The target was a cupin type-2 domain-containing protein from Chloroflexota, possibly a single domain of it.

Target sequence: METMVYPGWRELVTFSTEGPQPQGLLDAEGLKVVVAGLLPGQSIPPHPESLGIFHILEGKGWMTVAGERLAIEAGATVIVPGGVARGLEAQTQLAFMATRVAA

Starting nanobody (VHH), numbered sequentially along the chain: QVQLAETGGGLVQPGGARTLSCAASESLSSLSAMGWYRQAPGKPRELVAEITWDLWTKYGDSLKGRFTISRDNAANTVNLQMNNLAPEDTALYYCNAVLLIRGEDYHYWGQGTQVTVSS

The two are predicted to dock like this:
Amino acid sequence: METMVYPGWRELVTFSTEGPQPQGLLDAEGLKVVVAGLLPGQSIPPHPESLGIFHILEGKGWMTVAGERLAIEAGATVIVPGGVARGLEAQTQLAFMATRVAA
Amino acid sequence: QVQLAETGGGLVQPGGARTLSCAASESLSSLSAMGWYRQAPGKPRELVAEITWDLWTKYGDSLKGRFTISRDNAANTVNLQMNNLAPEDTALYYCNAVLLIRGEDYHYWGQGTQVTVSS
């Protein structure tokens, strides 16, 4: 794997009335990194997935983790264990980086 | 209720390629995951490929490298590109969608589209 440098997240993130439009930064076996945006009121339905690491880049909202609604805002890092259902809901325009790691 | 419609099946020569498409009645962003399964005569239904909102993909072990799943949010479709097809790929291919309802995964299925690989 070679060193990769991406422009700032604002140049990569797309906000769409049709829902999140993730932009892939890394797609390797067992490891994926995306940046994505949600308009106010948009969400990603909760679902159990592999280990997830979320960095909130802009905005406010909630993550639902194992049914518990956790407030999040820019600067937050959320680490969700594999097998635990998680989803996101935007209160304001919300930008984030998501990293997914295989078990 | 999620409705799924598969297209793209048919007869293919060995070594050939084919793209299957699945249109969903719900926005792809409202579904937890989408994917493809297949069932050959006398065999159990097996995972072919699955894709989630973050474009994470999962493939059946025997299919890695030959099959590629993708999603097209604008067209509201999930597509399966199949390359280098062989007779053992002959099967009824089903589109699948998953939605988490009250803590439980619900699976929705299309009617299936037949892919037949013969010389």
């Amino acid at each position: 794997m070679e060193t990769m440098v991406y422009p700032g997240w604002r140049e990569l993130v797309t906000f769409s009335t049709e829902g999140p439009q993730p932009q892939g930064l890394l797609d390797a076996e067992g490891l994926k990194v995306v940046v994505a945006g949600l308009l106010p009121g948009q969400s990603i339905p909760p679902h159990p997935e592999s280990l997830g690491i979320f960095h909130i880049l802009e905005g406010k909202g909630w993550m639902t983790v194992a049914g518990e609604r956790l407030a999040i805002e820019a600067g937050a890092t959320v680490i969700v264990p594999g097998g635990v259902a998680r989803g996101l809901e935007a209160q304001t325009q919300l930008a984030f980086m998501a990293t997914r790691v295989a078990a | 209720q999620v409705q799924l419609a598969e297209t793209g099946g048919g007869l293919v020569q060995p070594g050939g390629a084919r793209t299957l498409s699945c249109a969903a009645s719900e926005s792809l962003s409202s579904l937890s995951a989408m994917g493809w399964y297949r069932q050959a005569p006398g065999k159990p239904r097996e995972l072919v490929a699955e894709i989630t909102w973050d474009l994470w993909t999962k493939y059946g072990d025997s299919l890695k490298g030959r099959f590629t799943i993708s999603r097209d949010n604008a067209a509201n479709t999930v597509n399966l590109q199949m390359n280098n097809l062989a007779p053992e790929d002959t099967a009824l291919y089903y589109c699948n969608a998953v939605l988490l309802i009250r803590g439980e995964d619900y699976h929705y299925w299309g009617q299936g589209t037949q892919v037949t690989v013969s010389s």

All structures and binding outcomes described here were computed, and none was measured in an assay.

The first candidate carried Trp56Arg in CDR2, where the tryptophan lay against target Gly30, Leu31, Lys32, Arg100, Val101 and Ala102. For this variant, the interface was predicted to bind far worse than that of the starting design. No reliable pose emerged. The mutation probably removed a broad packing surface while bringing a positive charge close to the target's lysine and arginine.

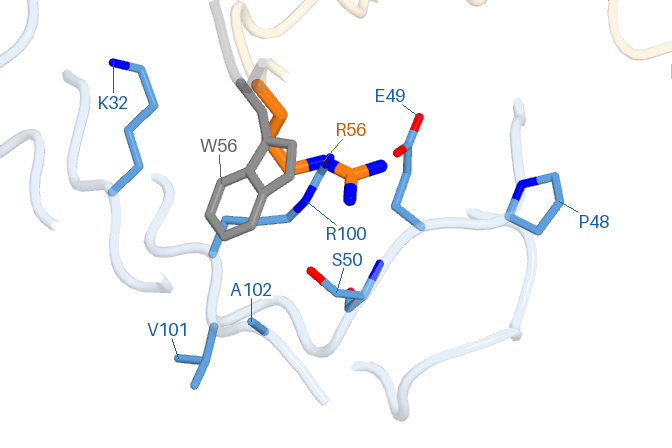
Trp56Arg overlaid on the earlier pose near target Lys32, Arg100 and Val101, with the old side chain gray, the new one orange and target residues blue. These views use one predicted model apiece and draw its polar contacts as dashes; the discussion ignores those that don't recur across predictions.

Ser30Phe replaced a CDR1 serine that only grazed target Pro45. The predicted affinity conferred by Ser30Phe fell far below that of the starting design, and the complex could not be modelled with confidence. The ring may have been too bulky, although so faint an original contact explained little.

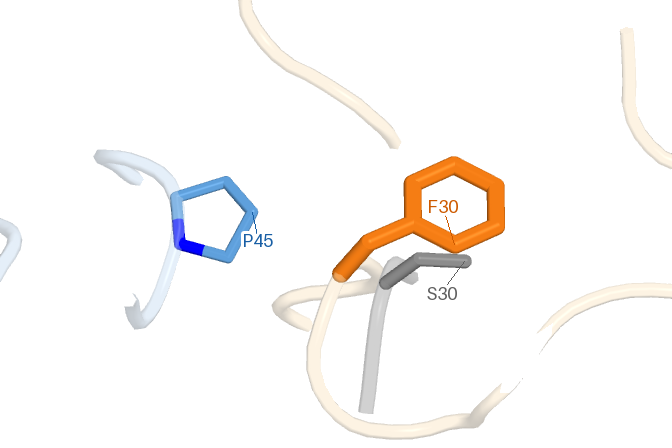
Ser30Phe beside target Pro45.

Ser27Leu altered another CDR1 serine, in marginal contact with target Glu18. The mutation seemed to help predicted binding, and this candidate became the current lead. Leu27 brushed target Thr17 and Glu18, while nanobody framework residue Asn73 gained packing against target Gln21. With the leucine's own contacts so light, the benefit may have come from a small adjustment of the loop or pose.

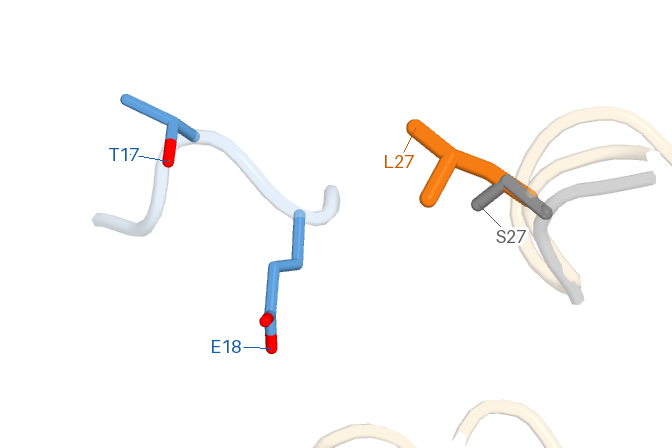
Ser27Leu with target Thr17 and Glu18.

Ser32Asp changed a CDR1 serine that hydrogen-bonded to the backbone of target Pro46 and rested against target His47. The variant was predicted to bind far worse than the current lead and had no dependable pose. A proline backbone offers only its carbonyl oxygen for hydrogen bonding, so the serine was presumably the donor, a role that a charged aspartate cannot fill.

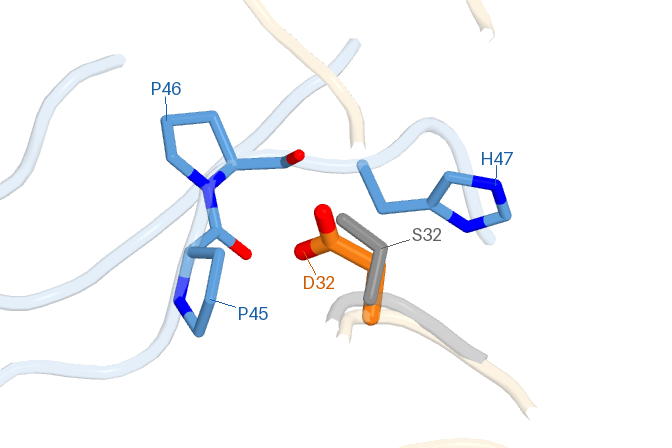
Ser32Asp overlaid on the earlier pose beside target Pro45, Pro46 and His47.

Val98Leu lengthened a CDR3 side chain that just reached target His47. The computed affinity conferred by Val98Leu trailed that of the current lead. Leu98 packed against His47, and nanobody Asp54 gained contact with target Val34. These added contacts did not account for the decline, though losing the branched, strand-favoring valine may have disturbed the base of CDR3.

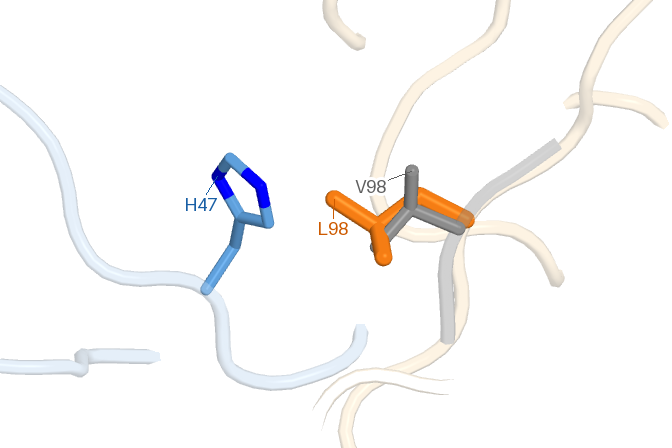
Val98Leu next to target His47.

Asp54Trp replaced the CDR2 aspartate that formed a salt bridge with target Arg100. In the prediction, the mutation appeared to hurt binding severely, leaving no credible pose. Tryptophan could not supply the charge pairing, and its large ring probably fitted poorly in a space suited to a short acidic side chain.

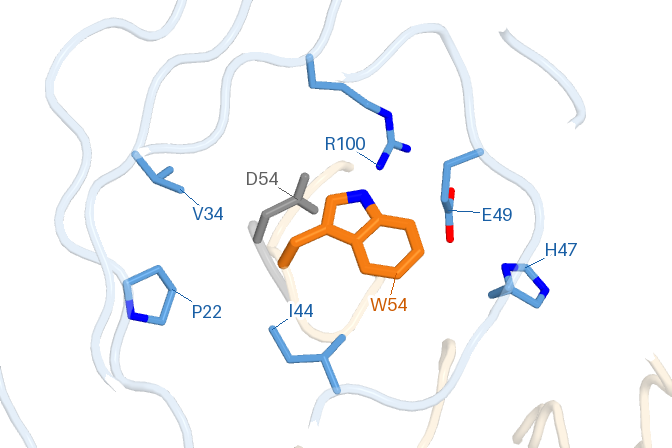
Asp54Trp overlaid on the earlier pose among target Val34, Ile44, Glu49 and Arg100.

Leu55Tyr changed the neighboring CDR2 residue, which sat against target Pro22. For the Leu55Tyr variant, predicted binding was far worse than for the current lead, and the placement of the nanobody became uncertain. Aromatic rings often pack well on proline, but here the longer, more rigid tyrosine may not have fitted where leucine did.

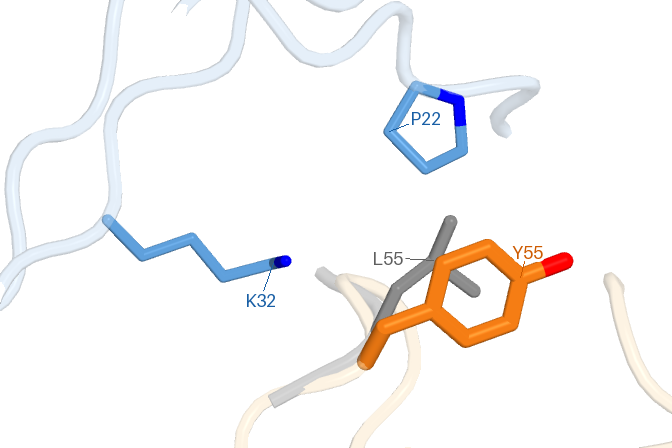
Leu55Tyr with target Pro22 and Lys32.

Leu100Glu introduced an acid in CDR3, where the leucine contacted target Pro46 and Pro48. The expected affinity lay far below that of the current lead, and no convincing complex was obtained. The proline rings presented a nonpolar surface that probably offered nothing to repay stripping water from a carboxylate.

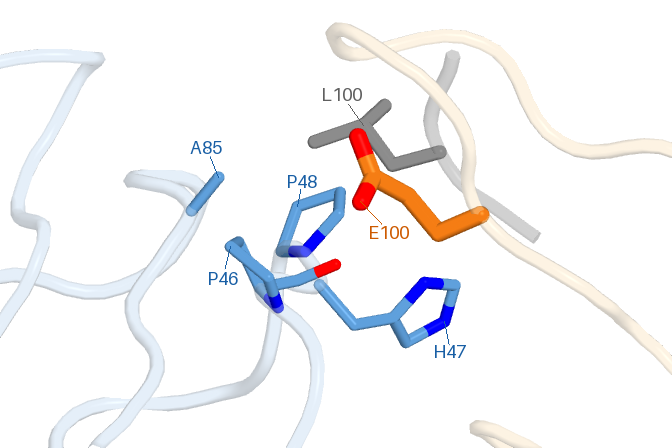
Leu100Glu near target Pro46, His47, Pro48 and Ala85.

Leu27Val shortened the CDR1 leucine that lightly touched target Thr17 and Glu18. The mutation seemed to hurt modelled binding, so leucine was kept. Val27 grazed only Glu18, and nanobody Trp53 lost its packing against target Pro20. Leucine's longer reach may have helped seat this edge of the interface.

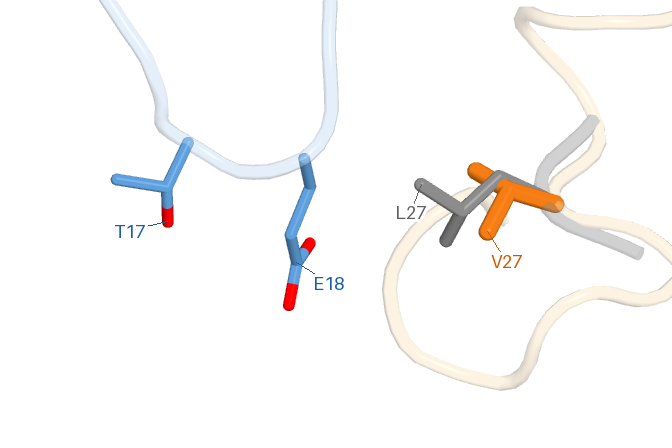
Leu27Val with target Thr17 and Glu18.

Trp56Arg was then tried in the Leu27 background, where the tryptophan still covered target Gly30 to Lys32 and Arg100 to Ala102. The interface was again predicted to bind far worse, with no reliable pose. Leu27 did not compensate, consistent with a need for the broad, uncharged indole on this partly basic patch.

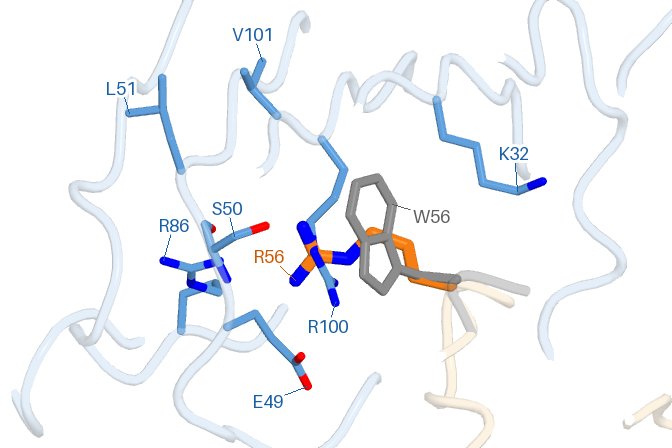
Trp56Arg in the Leu27 background, overlaid on the earlier pose near target Lys32, Glu49, Arg100 and Val101.

Leu100Asp put a shorter acid in place of the CDR3 leucine lying against target Pro46 and Pro48. The predicted affinity conferred by Leu100Asp trailed that of the current lead by a wide margin, and the binding mode was unresolved. Together with the glutamate result, this suggested that the prolines needed nonpolar cover and disfavored an acid of either length.

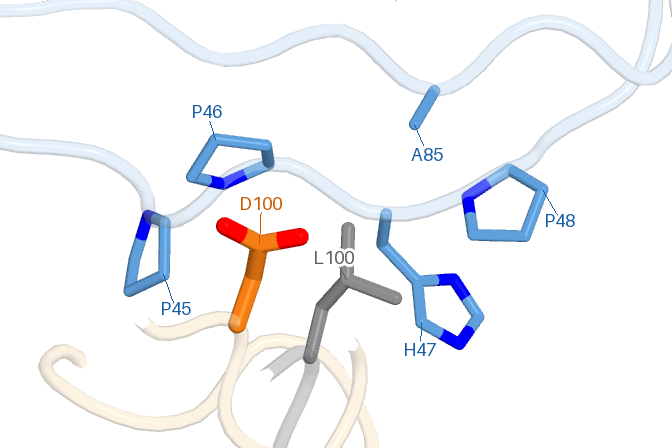
Leu100Asp near target Pro46, His47, Pro48 and Ala85.

Asp105Pro replaced a CDR3 aspartate in faint contact with target His47 and Pro48. The mutation seemed to matter little for predicted binding and was not carried forward. Pro105 made no consistent contact with the target. Nanobody Ala33 and Val98 gained packing against target His47, while nanobody Asp54 came close to the similarly charged target Glu49. These effects may have cancelled, or position 105 may simply have contributed little.

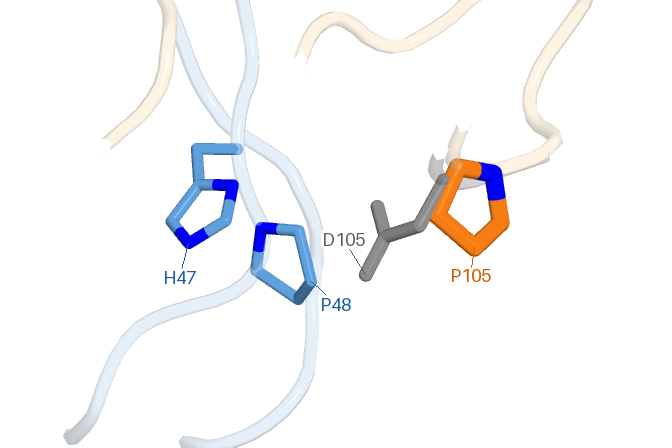
Asp105Pro with target His47 and Pro48.

Ser32Arg changed the CDR1 serine that bonded to the backbone of target Pro46 and lay against target His47. This variant was computed to bind far worse than the current lead, and no pose could be assigned with confidence. Arginine can donate hydrogen bonds, but it was probably too long, and its charge too costly to bury, so close to the target backbone.

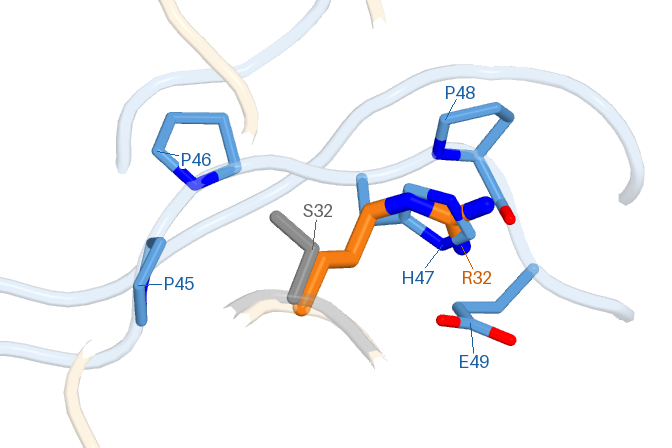
Ser32Arg overlaid on the earlier pose along target Pro45 to Glu49.

Ser29Arg replaced a CDR1 serine that hydrogen-bonded to the backbone of target Glu18 and packed against target Pro20. Its predicted affinity fell far short of the current lead's, without a trustworthy pose. Although the nearby glutamate offered an opposite charge, the serine had engaged its backbone, and arginine likely could not fit that close approach.

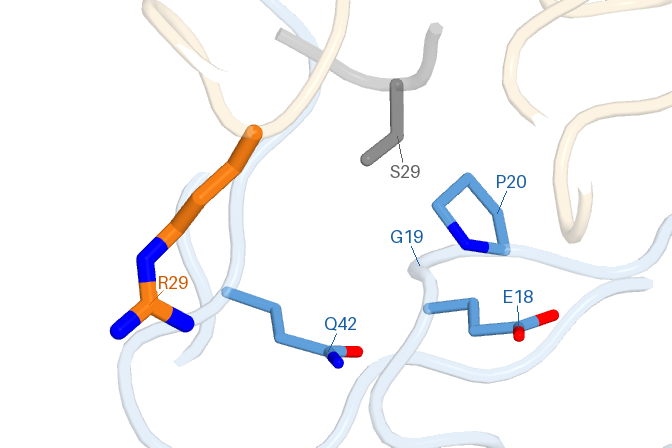
Ser29Arg overlaid on the earlier pose near target Glu18, Gly19 and Pro20.

Leu100Trp enlarged the CDR3 residue resting on target Pro46 and Pro48. The mutation seemed to help predicted binding and joined Leu27 in the current lead. Trp100 retained both prolines and extended to target His47 and Ala85. Nanobody Leu55 gained a backbone hydrogen bond to target Lys32, whereas nanobody Ser32 lost its bond to target Pro46 and nanobody Trp53 lost contact with target Pro20. The flat indole probably covered the proline-rich loop well enough to outweigh those losses.

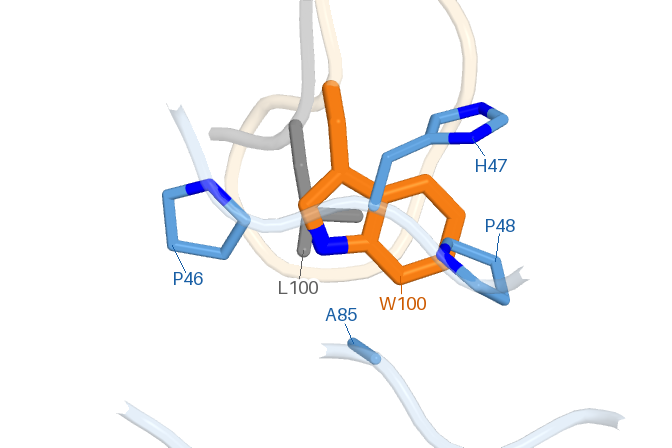
Leu100Trp with target Pro46, His47, Pro48 and Ala85.

Trp100Met exchanged that indole, which spanned target Pro46, His47, Pro48 and Ala85, for a flexible nonpolar chain. For this variant, the interface was predicted to bind worse than that of the current lead. Met100 reached the same residues. Nanobody Ser29 and Ser32 recovered their bonds to the backbone of target Glu18 and Pro46, respectively, but nanobody Leu55 lost its backbone bond to target Lys32. A rigid aromatic face may have packed more effectively than methionine against the same partners.

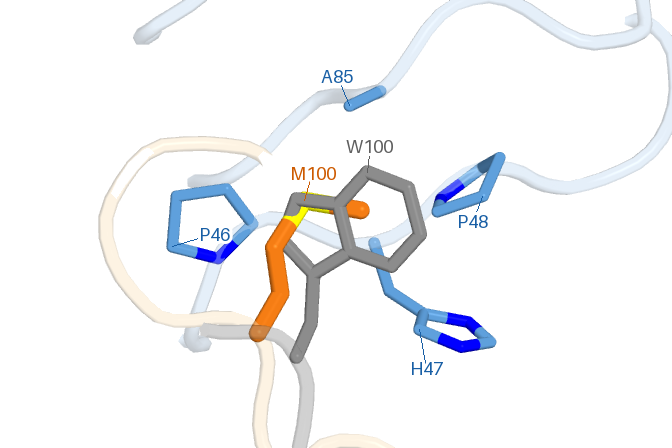
Trp100Met with target Pro46, His47, Pro48 and Ala85.

Asp54Leu substituted a nonpolar residue of similar size for the CDR2 aspartate paired with target Arg100. The computed affinity conferred by Asp54Leu was far below that of the current lead, and no reliable complex formed in the model. Since leucine added little bulk, loss of the salt bridge was the likelier cause.

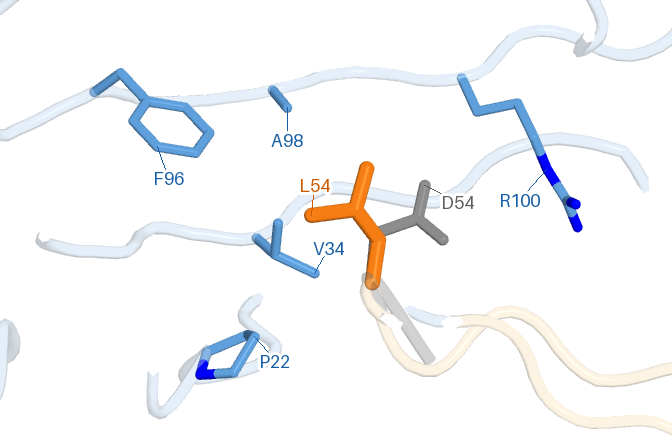
Asp54Leu among target Val34, Phe96, Ala98 and Arg100.

Ser32Asn changed the CDR1 serine, which in the current lead packed against target His47 but no longer bonded to target Pro46. The mutation appeared to help predicted binding, and this candidate became the current lead. Asn32 kept the His47 contact and hydrogen-bonded to the backbone of target Pro45 and Pro46. Its compact, neutral amide could plausibly donate to both carbonyls, which would explain the contrast with aspartate, lacking a donor, and with the much longer arginine.

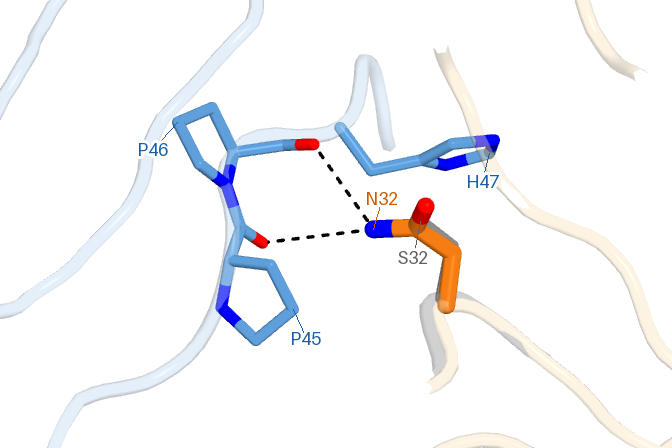
Ser32Asn with target Pro45, Pro46 and His47.

Asp54Glu lengthened the CDR2 partner of target Arg100 by one methylene while preserving its charge. The variant was predicted to bind far worse than the current lead, with no dependable pose. Alongside the tryptophan and leucine results, this implied that the site required both the negative charge and the short reach of aspartate.

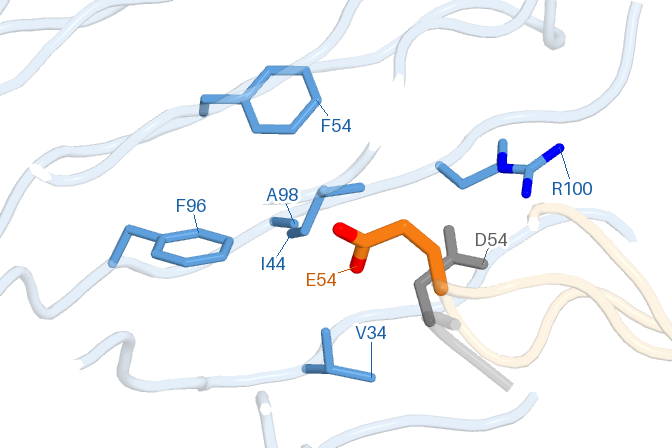
Asp54Glu overlaid on the earlier pose among target Val34, Phe96, Ala98 and Arg100.

The best design overall combined Ser27Leu, Ser32Asn and Leu100Trp. It was predicted to bind far better than the starting nanobody, with a confidently modelled interface.

Final sequence: QVQLAETGGGLVQPGGARTLSCAASELLSSLNAMGWYRQAPGKPRELVAEITWDLWTKYGDSLKGRFTISRDNAANTVNLQMNNLAPEDTALYYCNAVLWIRGEDYHYWGQGTQVTVSS

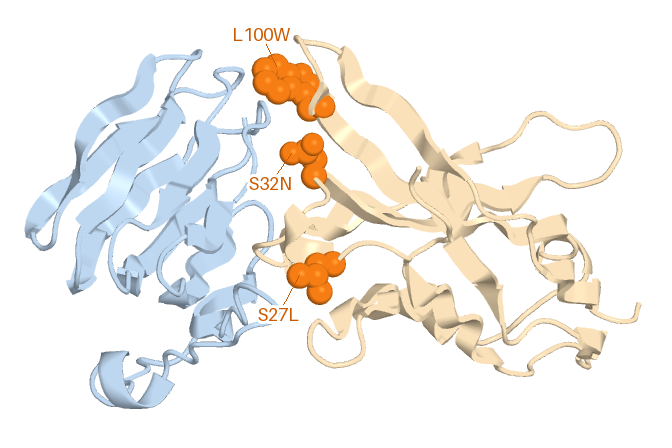
The whole final complex, with the target pale blue, the nanobody pale orange and the side chains that differ from the start shown as orange spheres.

On the target's strands, the predictions favored keeping the original CDR2. Nanobody Trp53, which was never varied, packed against target Val34, Ile44, Phe96 and Ala98. Target Arg100 called for aspartate at nanobody position 54 and also hydrogen-bonded to nanobody Thr52. Nanobody Leu55 suited target Pro22, and nanobody Trp56 provided broad aromatic cover for the patch around target Lys32 and Val101.

On the target loop from Pro45 to Pro48, the predictions favored a compact, neutral hydrogen-bond donor at nanobody position 32, preferably asparagine, and a large nonpolar face at position 100, preferably tryptophan. Nanobody Asp105 bonded to target His47 in the final model, although its earlier replacement had mattered little. Near target Thr17 to Gln21, leucine was preferred at nanobody position 27 and a small serine at 29, with framework Asn73 engaging target Pro20 and Gln21.

The predictions disfavored charge at nanobody position 32, acids at 100, arginine at 29 or 56, aromatic bulk at 30 or 55, leucine at 98, and every tested replacement of Asp54, even glutamate.